Biochemist: The target is a DUF6265 domain-containing protein from Sphingomonadaceae.

Target sequence: MLLLFAAIASSSPGQVRDLSWLAGHWSECSSRGVTSETWTDARGGVMLGVSKAIRAGRTDWESMRIDTDAEGVALFASPKGQPSKRFRATSIAAGYAVFENTGHDFPQRVIYTRREDRLVGRIEGTINGEPRSIEWHYRAVALNDVCPVATP

Starting binder: MSDGFISLDDPDDPLADELRIFLKKEGLPPADSPDPEAQERRKRFLAKLKEYDEKQRRKRERRR

Predicted starting complex, target first:
Amino acid sequence: MLLLFAAIASSSPGQVRDLSWLAGHWSECSSRGVTSETWTDARGGVMLGVSKAIRAGRTDWESMRIDTDAEGVALFASPKGQPSKRFRATSIAAGYAVFENTGHDFPQRVIYTRREDRLVGRIEGTINGEPRSIEWHYRAVALNDVCPVATP
Amino acid sequence: MSDGFISLDDPDDPLADELRIFLKKEGLPPADSPDPEAQERRKRFLAKLKEYDEKQRRKRERRR
Repeated sequence: MLLLFAAIASSSPGQVRDLSWLAGHWSECSSRGVTSETWTDARGGVMLGVSKAIRAGRTDWESMRIDTDAEGVALFASPKGQPSKRFRATSIAAGYAVFENTGHDFPQRVIYTRREDRLVGRIEGTINGEPRSIEWHYRAVALNDVCPVATP
Repeated sequence: MSDGFISLDDPDDPLADELRIFLKKEGLPPADSPDPEAQERRKRFLAKLKEYDEKQRRKRERRR
């Protein structure tokens, strides 16, 4: 048992095309606003993504890509055009992926879980010594879909 | 507590939205950042987080 686990030290999770299930347009609607996330497909070995949140009279956005570098598949996240942060893929499976960066406290992990037309985006880490998480519960939508709740 | 993480996702509290947006937009600056503006942003964020946690505690107590 013990020696057989030595091969887990550095998982080599697949290729960018193994994340094709993430591609599409995703939206989480609430009474206070909308968050959306959009990913291009994996053709060419790179997926390009954007997210935008419109809430309480504010708009926040982030650009992202999933790509491969010398150390493997990774998510690169650039909130509002800031220098990107690299989250190494540590798990890739059908409808499930984990990207990690332990070089800072929050977020340390970005996790995507898809089942049918539902996508959960989750970030995790430590804030002031406590483990914290944030989730977005998306549904698949058409590009630029408008939330059905009464934003007049 | 099924996974040991404290959620910042109360759908009924606008402060949850503010905290989520801050973290997505800027991240949490490190406690030891040498940048005074980053330290000030960190302070403001932690004050709001404390306010959120207190509201969640009061909500939980009212439900009892």

Structural biologist: Every structure and binding outcome here is a prediction from modelled complexes, not a measurement.

Biochemist: Would L49→K disrupt binding to the target?

Structural biologist: Yes, binding is predicted to suffer. L49, in the binder's second helix, lies against target I127 and R132, and the lysine variant finds no reliable placement. A charge is probably a poor substitute for that nonpolar contact. The starting design remains the current lead.

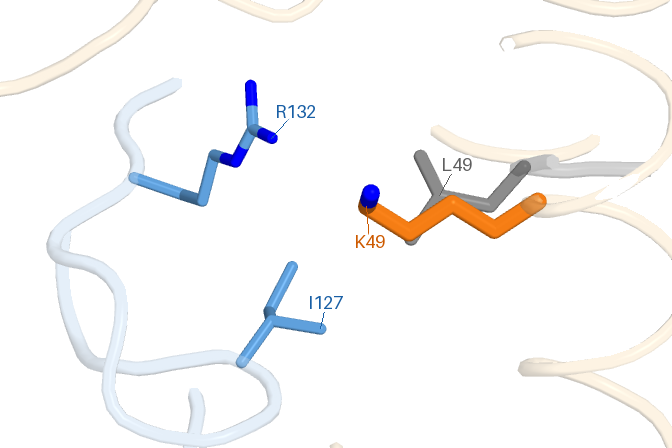
L49→K near target I127 and R132, with the old side chain gray, the new one orange and target residues blue. Dashes in these pictures mark polar contacts in a single prediction; the discussion ignores those that don't recur across predictions.

Biochemist: Should L28→F/F45→R go into the affinity-maturation round?

Structural biologist: Optional; predicted binding seems unaffected, so we leave it out. Both original residues touch target I127. In the binder's loop, F28 keeps that contact and adds a backbone hydrogen bond to target F106, while R45 in the second helix makes no lasting contact. Gain and loss may cancel.

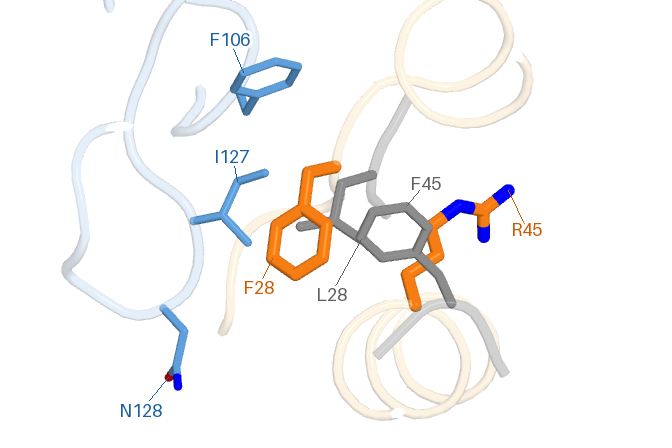
L28→F/F45→R with target F106, I127 and N128.

Biochemist: Does R20→N/L49→E cost us anything in binding?

Structural biologist: Yes, a great deal of predicted binding is lost, and the binder has no dependable pose. R20, in the first helix, normally pairs with target E28, rests on I134 and hydrogen-bonds to the E135 backbone. Asparagine is probably too short for that, and position 49 again takes a charge. Either could be responsible.

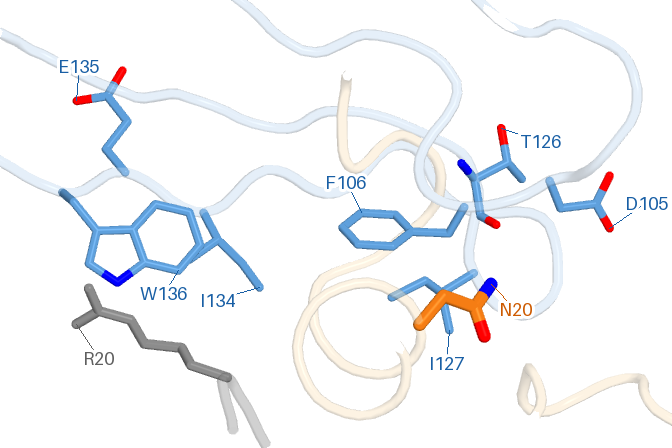
R20→N, laid onto the earlier design's pose, near target I134, E135 and W136.

Biochemist: Is the D9→N variant worth pursuing?

Structural biologist: Not for binding, which is predicted to be unchanged. This loop residue gives up its contact with target I134 but keeps its hydrogen bond to the E135 backbone, which an amide can also make. The charge looks dispensable.

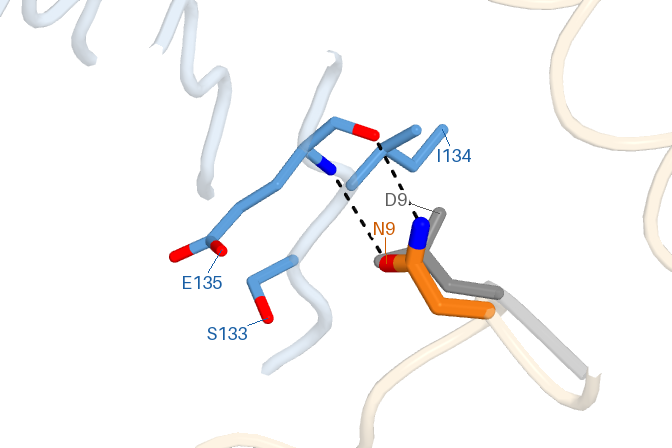
D9→N beside target S133, I134 and E135.

Biochemist: Can you tell me whether K25→S improves or worsens binding?

Structural biologist: Neither; it looks neutral in the model. K25, in the first helix, sits against target K80, like charge against like. Serine drops that contact and makes a backbone hydrogen bond to target Q82. Relieving the repulsion apparently isn't enough, so the current lead stands.

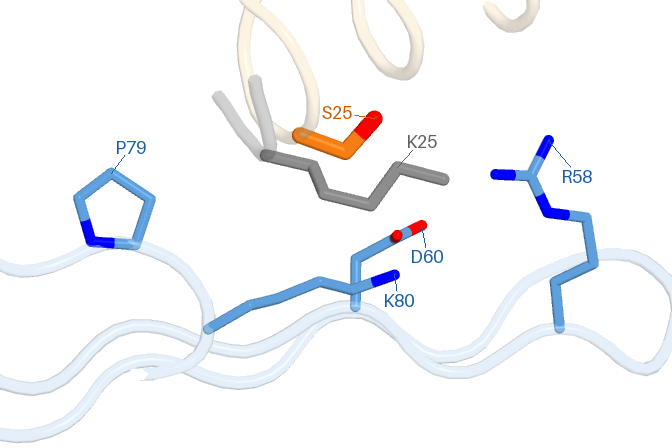
K25→S near target R58, D60, P79 and K80.

Biochemist: What happens when the binder carries F5→Y?

Structural biologist: Predicted binding stays about level. The ring, in the binder's N-terminal loop, still lies over target E124, P131, R132 and S133. The new hydroxyl hydrogen-bonds to E124, perhaps only replacing bonds to water. We keep F5 at this step.

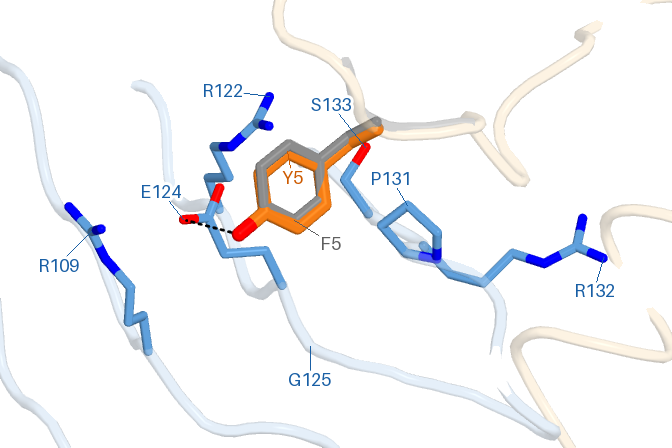
F5→Y with target E124, P131, R132 and S133.

Biochemist: Would D3→E/R20→M disrupt binding?

Structural biologist: No, modelled binding looks undisturbed, though with no gain to carry forward. Near the N-terminus, E3 loses the salt bridge D3 makes with target R122. M20 loses the links to target E28 and E135 but still rests on I134. Neither salt bridge seems essential, and position 20 may mainly need a long, flexible chain.

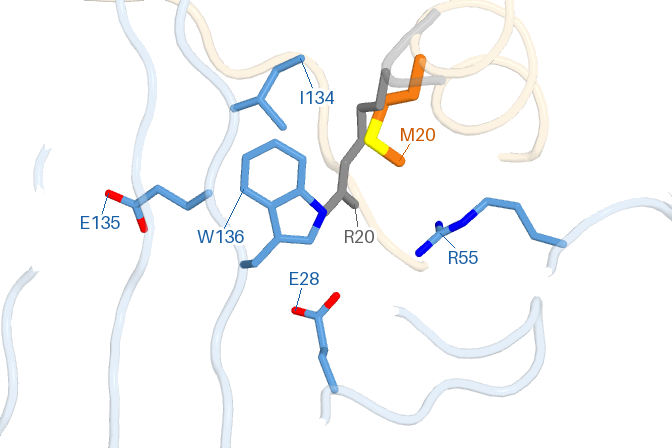
R20→M near target E28, I134, E135 and W136.

Biochemist: Should L8→I go into the maturation round?

Structural biologist: Yes; it is predicted to boost binding greatly and becomes the current lead. This loop residue keeps its backbone hydrogen bond to target S133, yet loses its packing against R132 and I134. Elsewhere, binder R20 gains target W136 and binder I21 gains target A53, while D9 lets go. Isoleucine's β-branch favors an extended backbone, which may suit pairing with the target's strand and help seat the first helix.

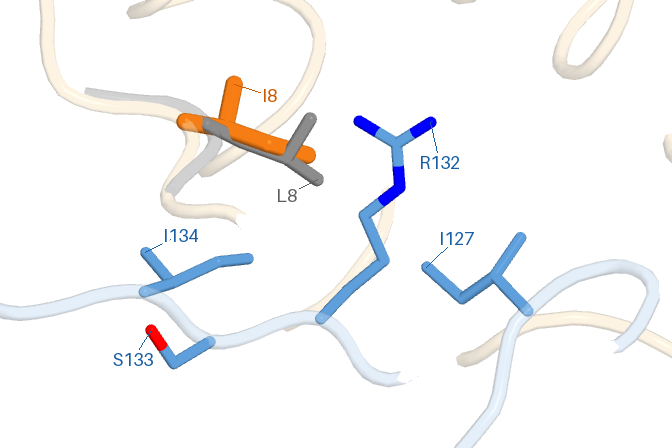
L8→I beside target R132, S133 and I134.

Biochemist: Does D17→I/F45→Y cost us anything?

Structural biologist: Yes, some predicted binding is lost. In the first helix, I17 touches target R32 and R55 but cannot replace the aspartate's salt bridge to R55. Y45 loses its hold on target I127. An acid plausibly suits those arginines better, but this step cannot separate the two mutations.

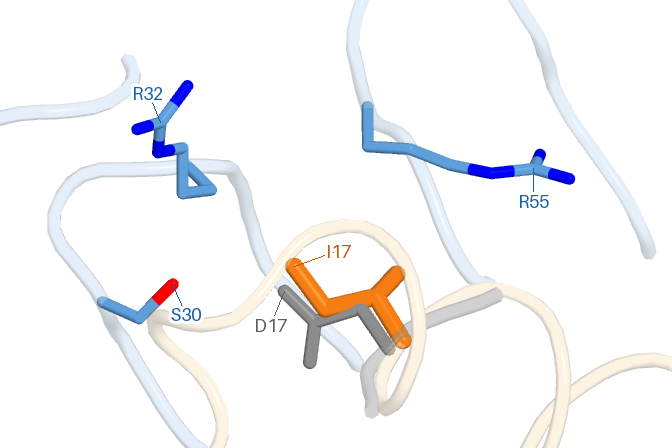
D17→I near target S30, R32 and R55.

Biochemist: Is the L46→R variant worth pursuing?

Structural biologist: No, it is predicted to bind far worse. This second-helix position still touches target N128 and even adds a hydrogen bond to it. However, binder R20 loses target E28 and W136, and binder I21 loses target A53. The long, charged side chain may shift how the whole binder sits.

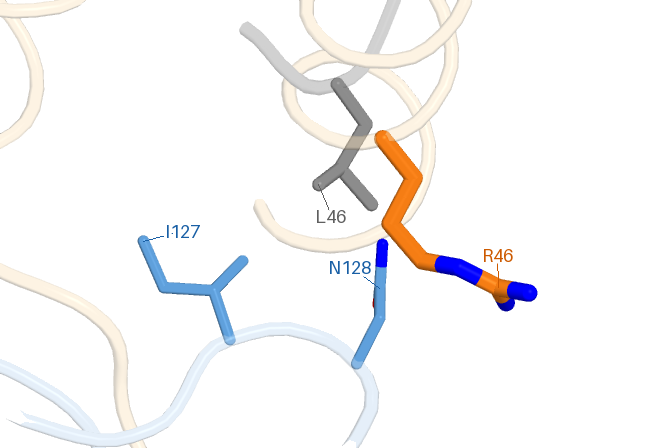
L46→R with target I127 and N128.

Biochemist: Does D13→L improve or worsen binding?

Structural biologist: It worsens it sharply in the prediction. Either residue only grazes target R32, and although binder I21 loses target A53, the contacts don't explain so large a drop. Aspartate just ahead of a helix often stabilizes its first turn, so the cost may lie within the binder.

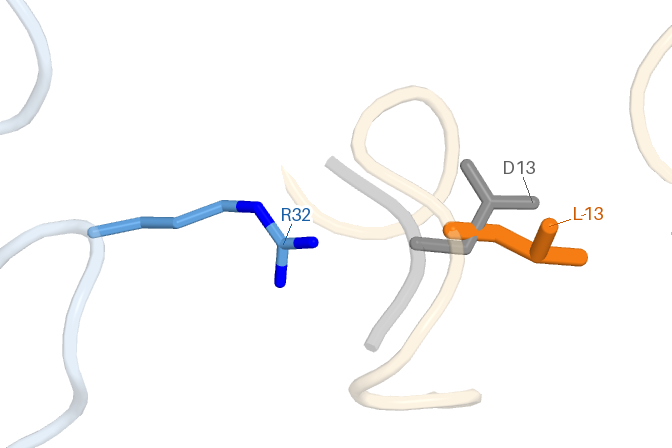
D13→L near target R32.

Biochemist: What happens when the binder carries I8→L/P11→L?

Structural biologist: Predicted binding deteriorates badly. The loop keeps its backbone bonds to target S133 and R32, and L8 regains target I134, but binder R20 loses target W136. Undoing the isoleucine could account for this, though removing proline's rigidity may contribute.

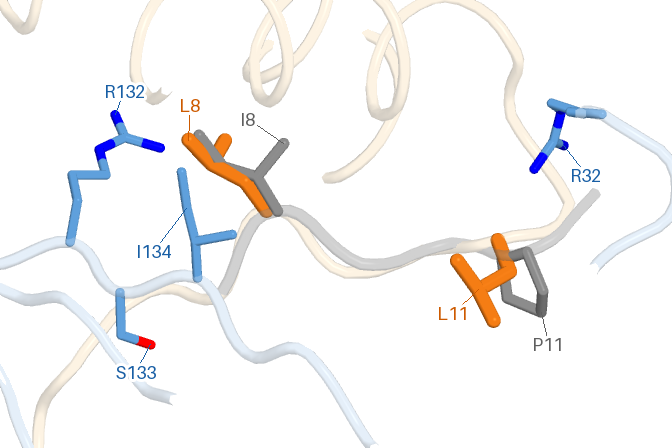
I8→L/P11→L with target R32, R132, S133 and I134.

Biochemist: Would I6→D/I8→L disrupt binding?

Structural biologist: Yes, severely, according to the model. D6 keeps the loop's backbone bonds to target P131 and S133 and its contact with R132, but no longer touches E130, whose charge it shares. The first helix also loses target W136 and A53. With position 8 reverted too, the aspartate's share is unclear. The L8→I design remains the current lead.

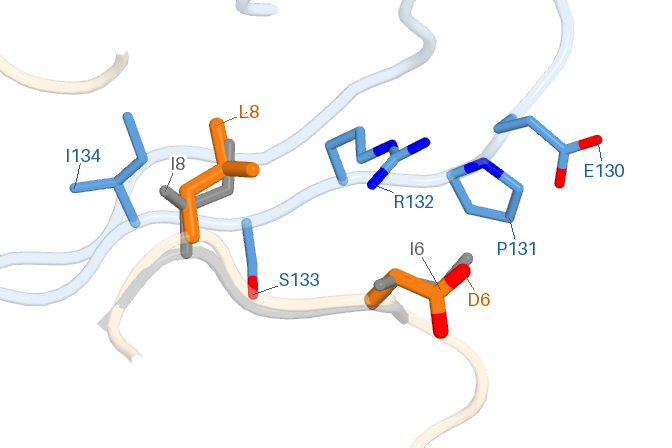
I6→D/I8→L along target E130 through I134.

Biochemist: Should F5→Y/K25→F go into the maturation round?

Structural biologist: Yes; predicted binding rises greatly, making this the current lead. K25 touches only target D60 in the preceding lead, whereas F25 spreads across target S51, K52, A53, D60, W61 and E62. Y5 adds target G125 and a hydrogen bond to R109. Binder K24 and E26 also gain salt bridges to target E37 and K80, respectively. Since F5→Y alone looks neutral in the starting design, the new ring covering those strands is the likelier cause, though K25→F is never tested alone.

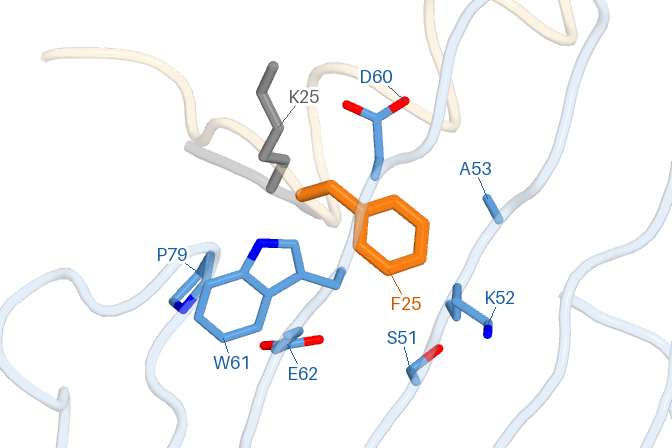
K25→F against target S51, K52, A53, D60, W61 and E62.

Biochemist: Does E26→D/L49→M cost us anything?

Structural biologist: No cost; predicted binding holds, and the current lead stays. In the first helix, D26 keeps the links to target K80 and Q82 and adds a salt bridge to R58, but comes near the like-charged D60. M49 touches target I127 as well as R132, consistent with that position preferring a nonpolar chain.

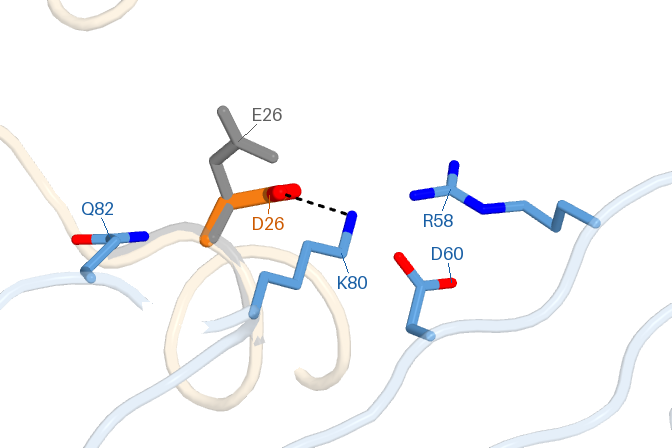
E26→D with target R58, D60, K80 and Q82.

Biochemist: Is the R20→Y/R42→L variant worth pursuing?

Structural biologist: No, its predicted binding is far worse. Y20 keeps target I134 and W136, touches R55 and hydrogen-bonds to T35, but loses E28 and E135. In the second helix, L42 loses only a glancing contact with target N128. Given that methionine is tolerated at 20, a rigid ring may fit poorly, but R42→L could also harm the binder's fold.

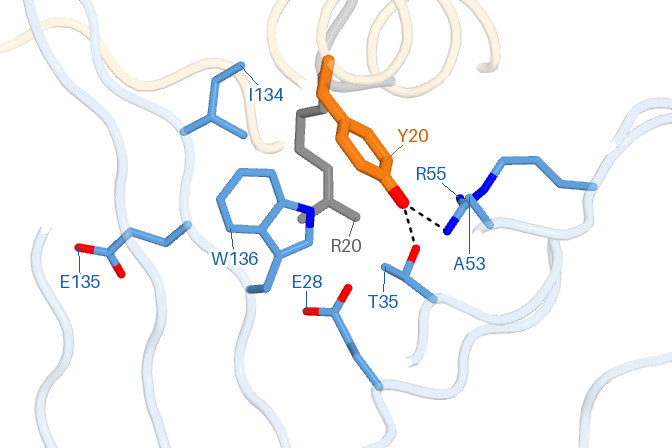
R20→Y near target E28, T35, R55, I134 and W136.

Biochemist: Does L23→F/K24→S improve or worsen binding?

Structural biologist: It worsens predicted binding greatly. Both sit in the first helix. F23 keeps target F106 and I134 but loses I127. S24 is too short to replace lysine's packing on target W136 and has no charge for its salt bridges to E37 and E62. Neighboring binder F25 and E26 lose contacts too, and either mutation could be to blame.

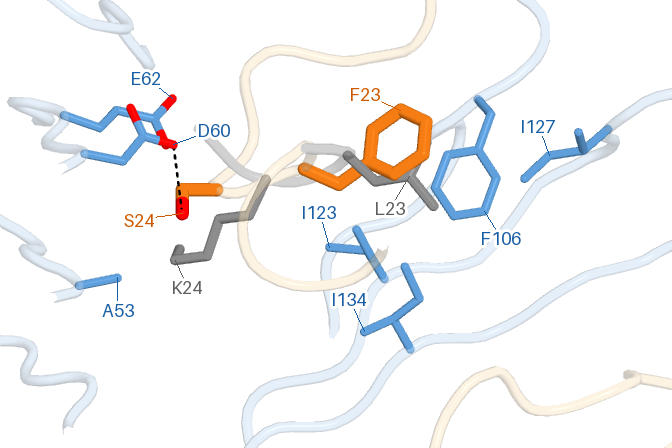
L23→F/K24→S with target E62, F106, I127 and I134.

Biochemist: Which design comes out best overall?

Structural biologist: The one carrying F5→Y/L8→I/K25→F. It is predicted to bind far better than the start, with a confidently modelled interface.

Final sequence: MSDGYISIDDPDDPLADELRIFLKFEGLPPADSPDPEAQERRKRFLAKLKEYDEKQRRKRERRR

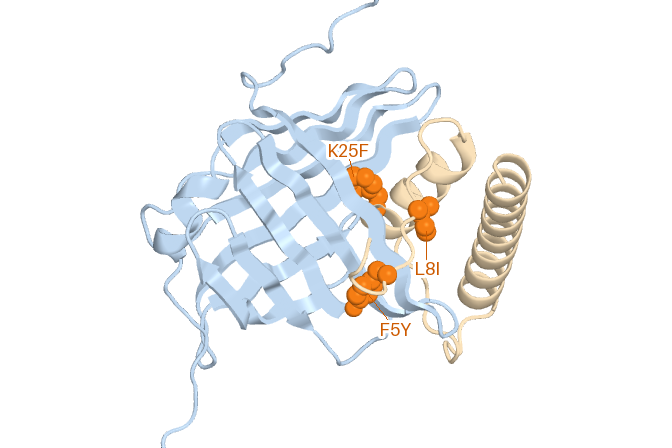
The final complex, with the target pale blue, the binder pale orange and side chains that differ from the start as orange spheres.

Biochemist: So what does this target want from a binder?

Structural biologist: The predictions favor an extended segment whose backbone pairs with target P131 and S133, with an aromatic ring at binder position 5 and isoleucine at 6 and especially 8. In the first helix, they favor an acid at 17 facing target R55, a long flexible chain at 20 over I134, leucine at 23 against F106 and I127, lysine at 24 between E37 and E62, and phenylalanine at 25 across the strands bearing A53 and W61. Several of these preferences rest on paired mutations and are less certain.

In the second helix, they favor nonpolar residues at 46 and 49, beside the target's I127, N128 and R132. They argue against charges at those two positions and against leucine at 8 or in place of binder D13. An added hydrogen bond alone brings little predicted benefit, while both large gains come with the first helix making broader contact with the target.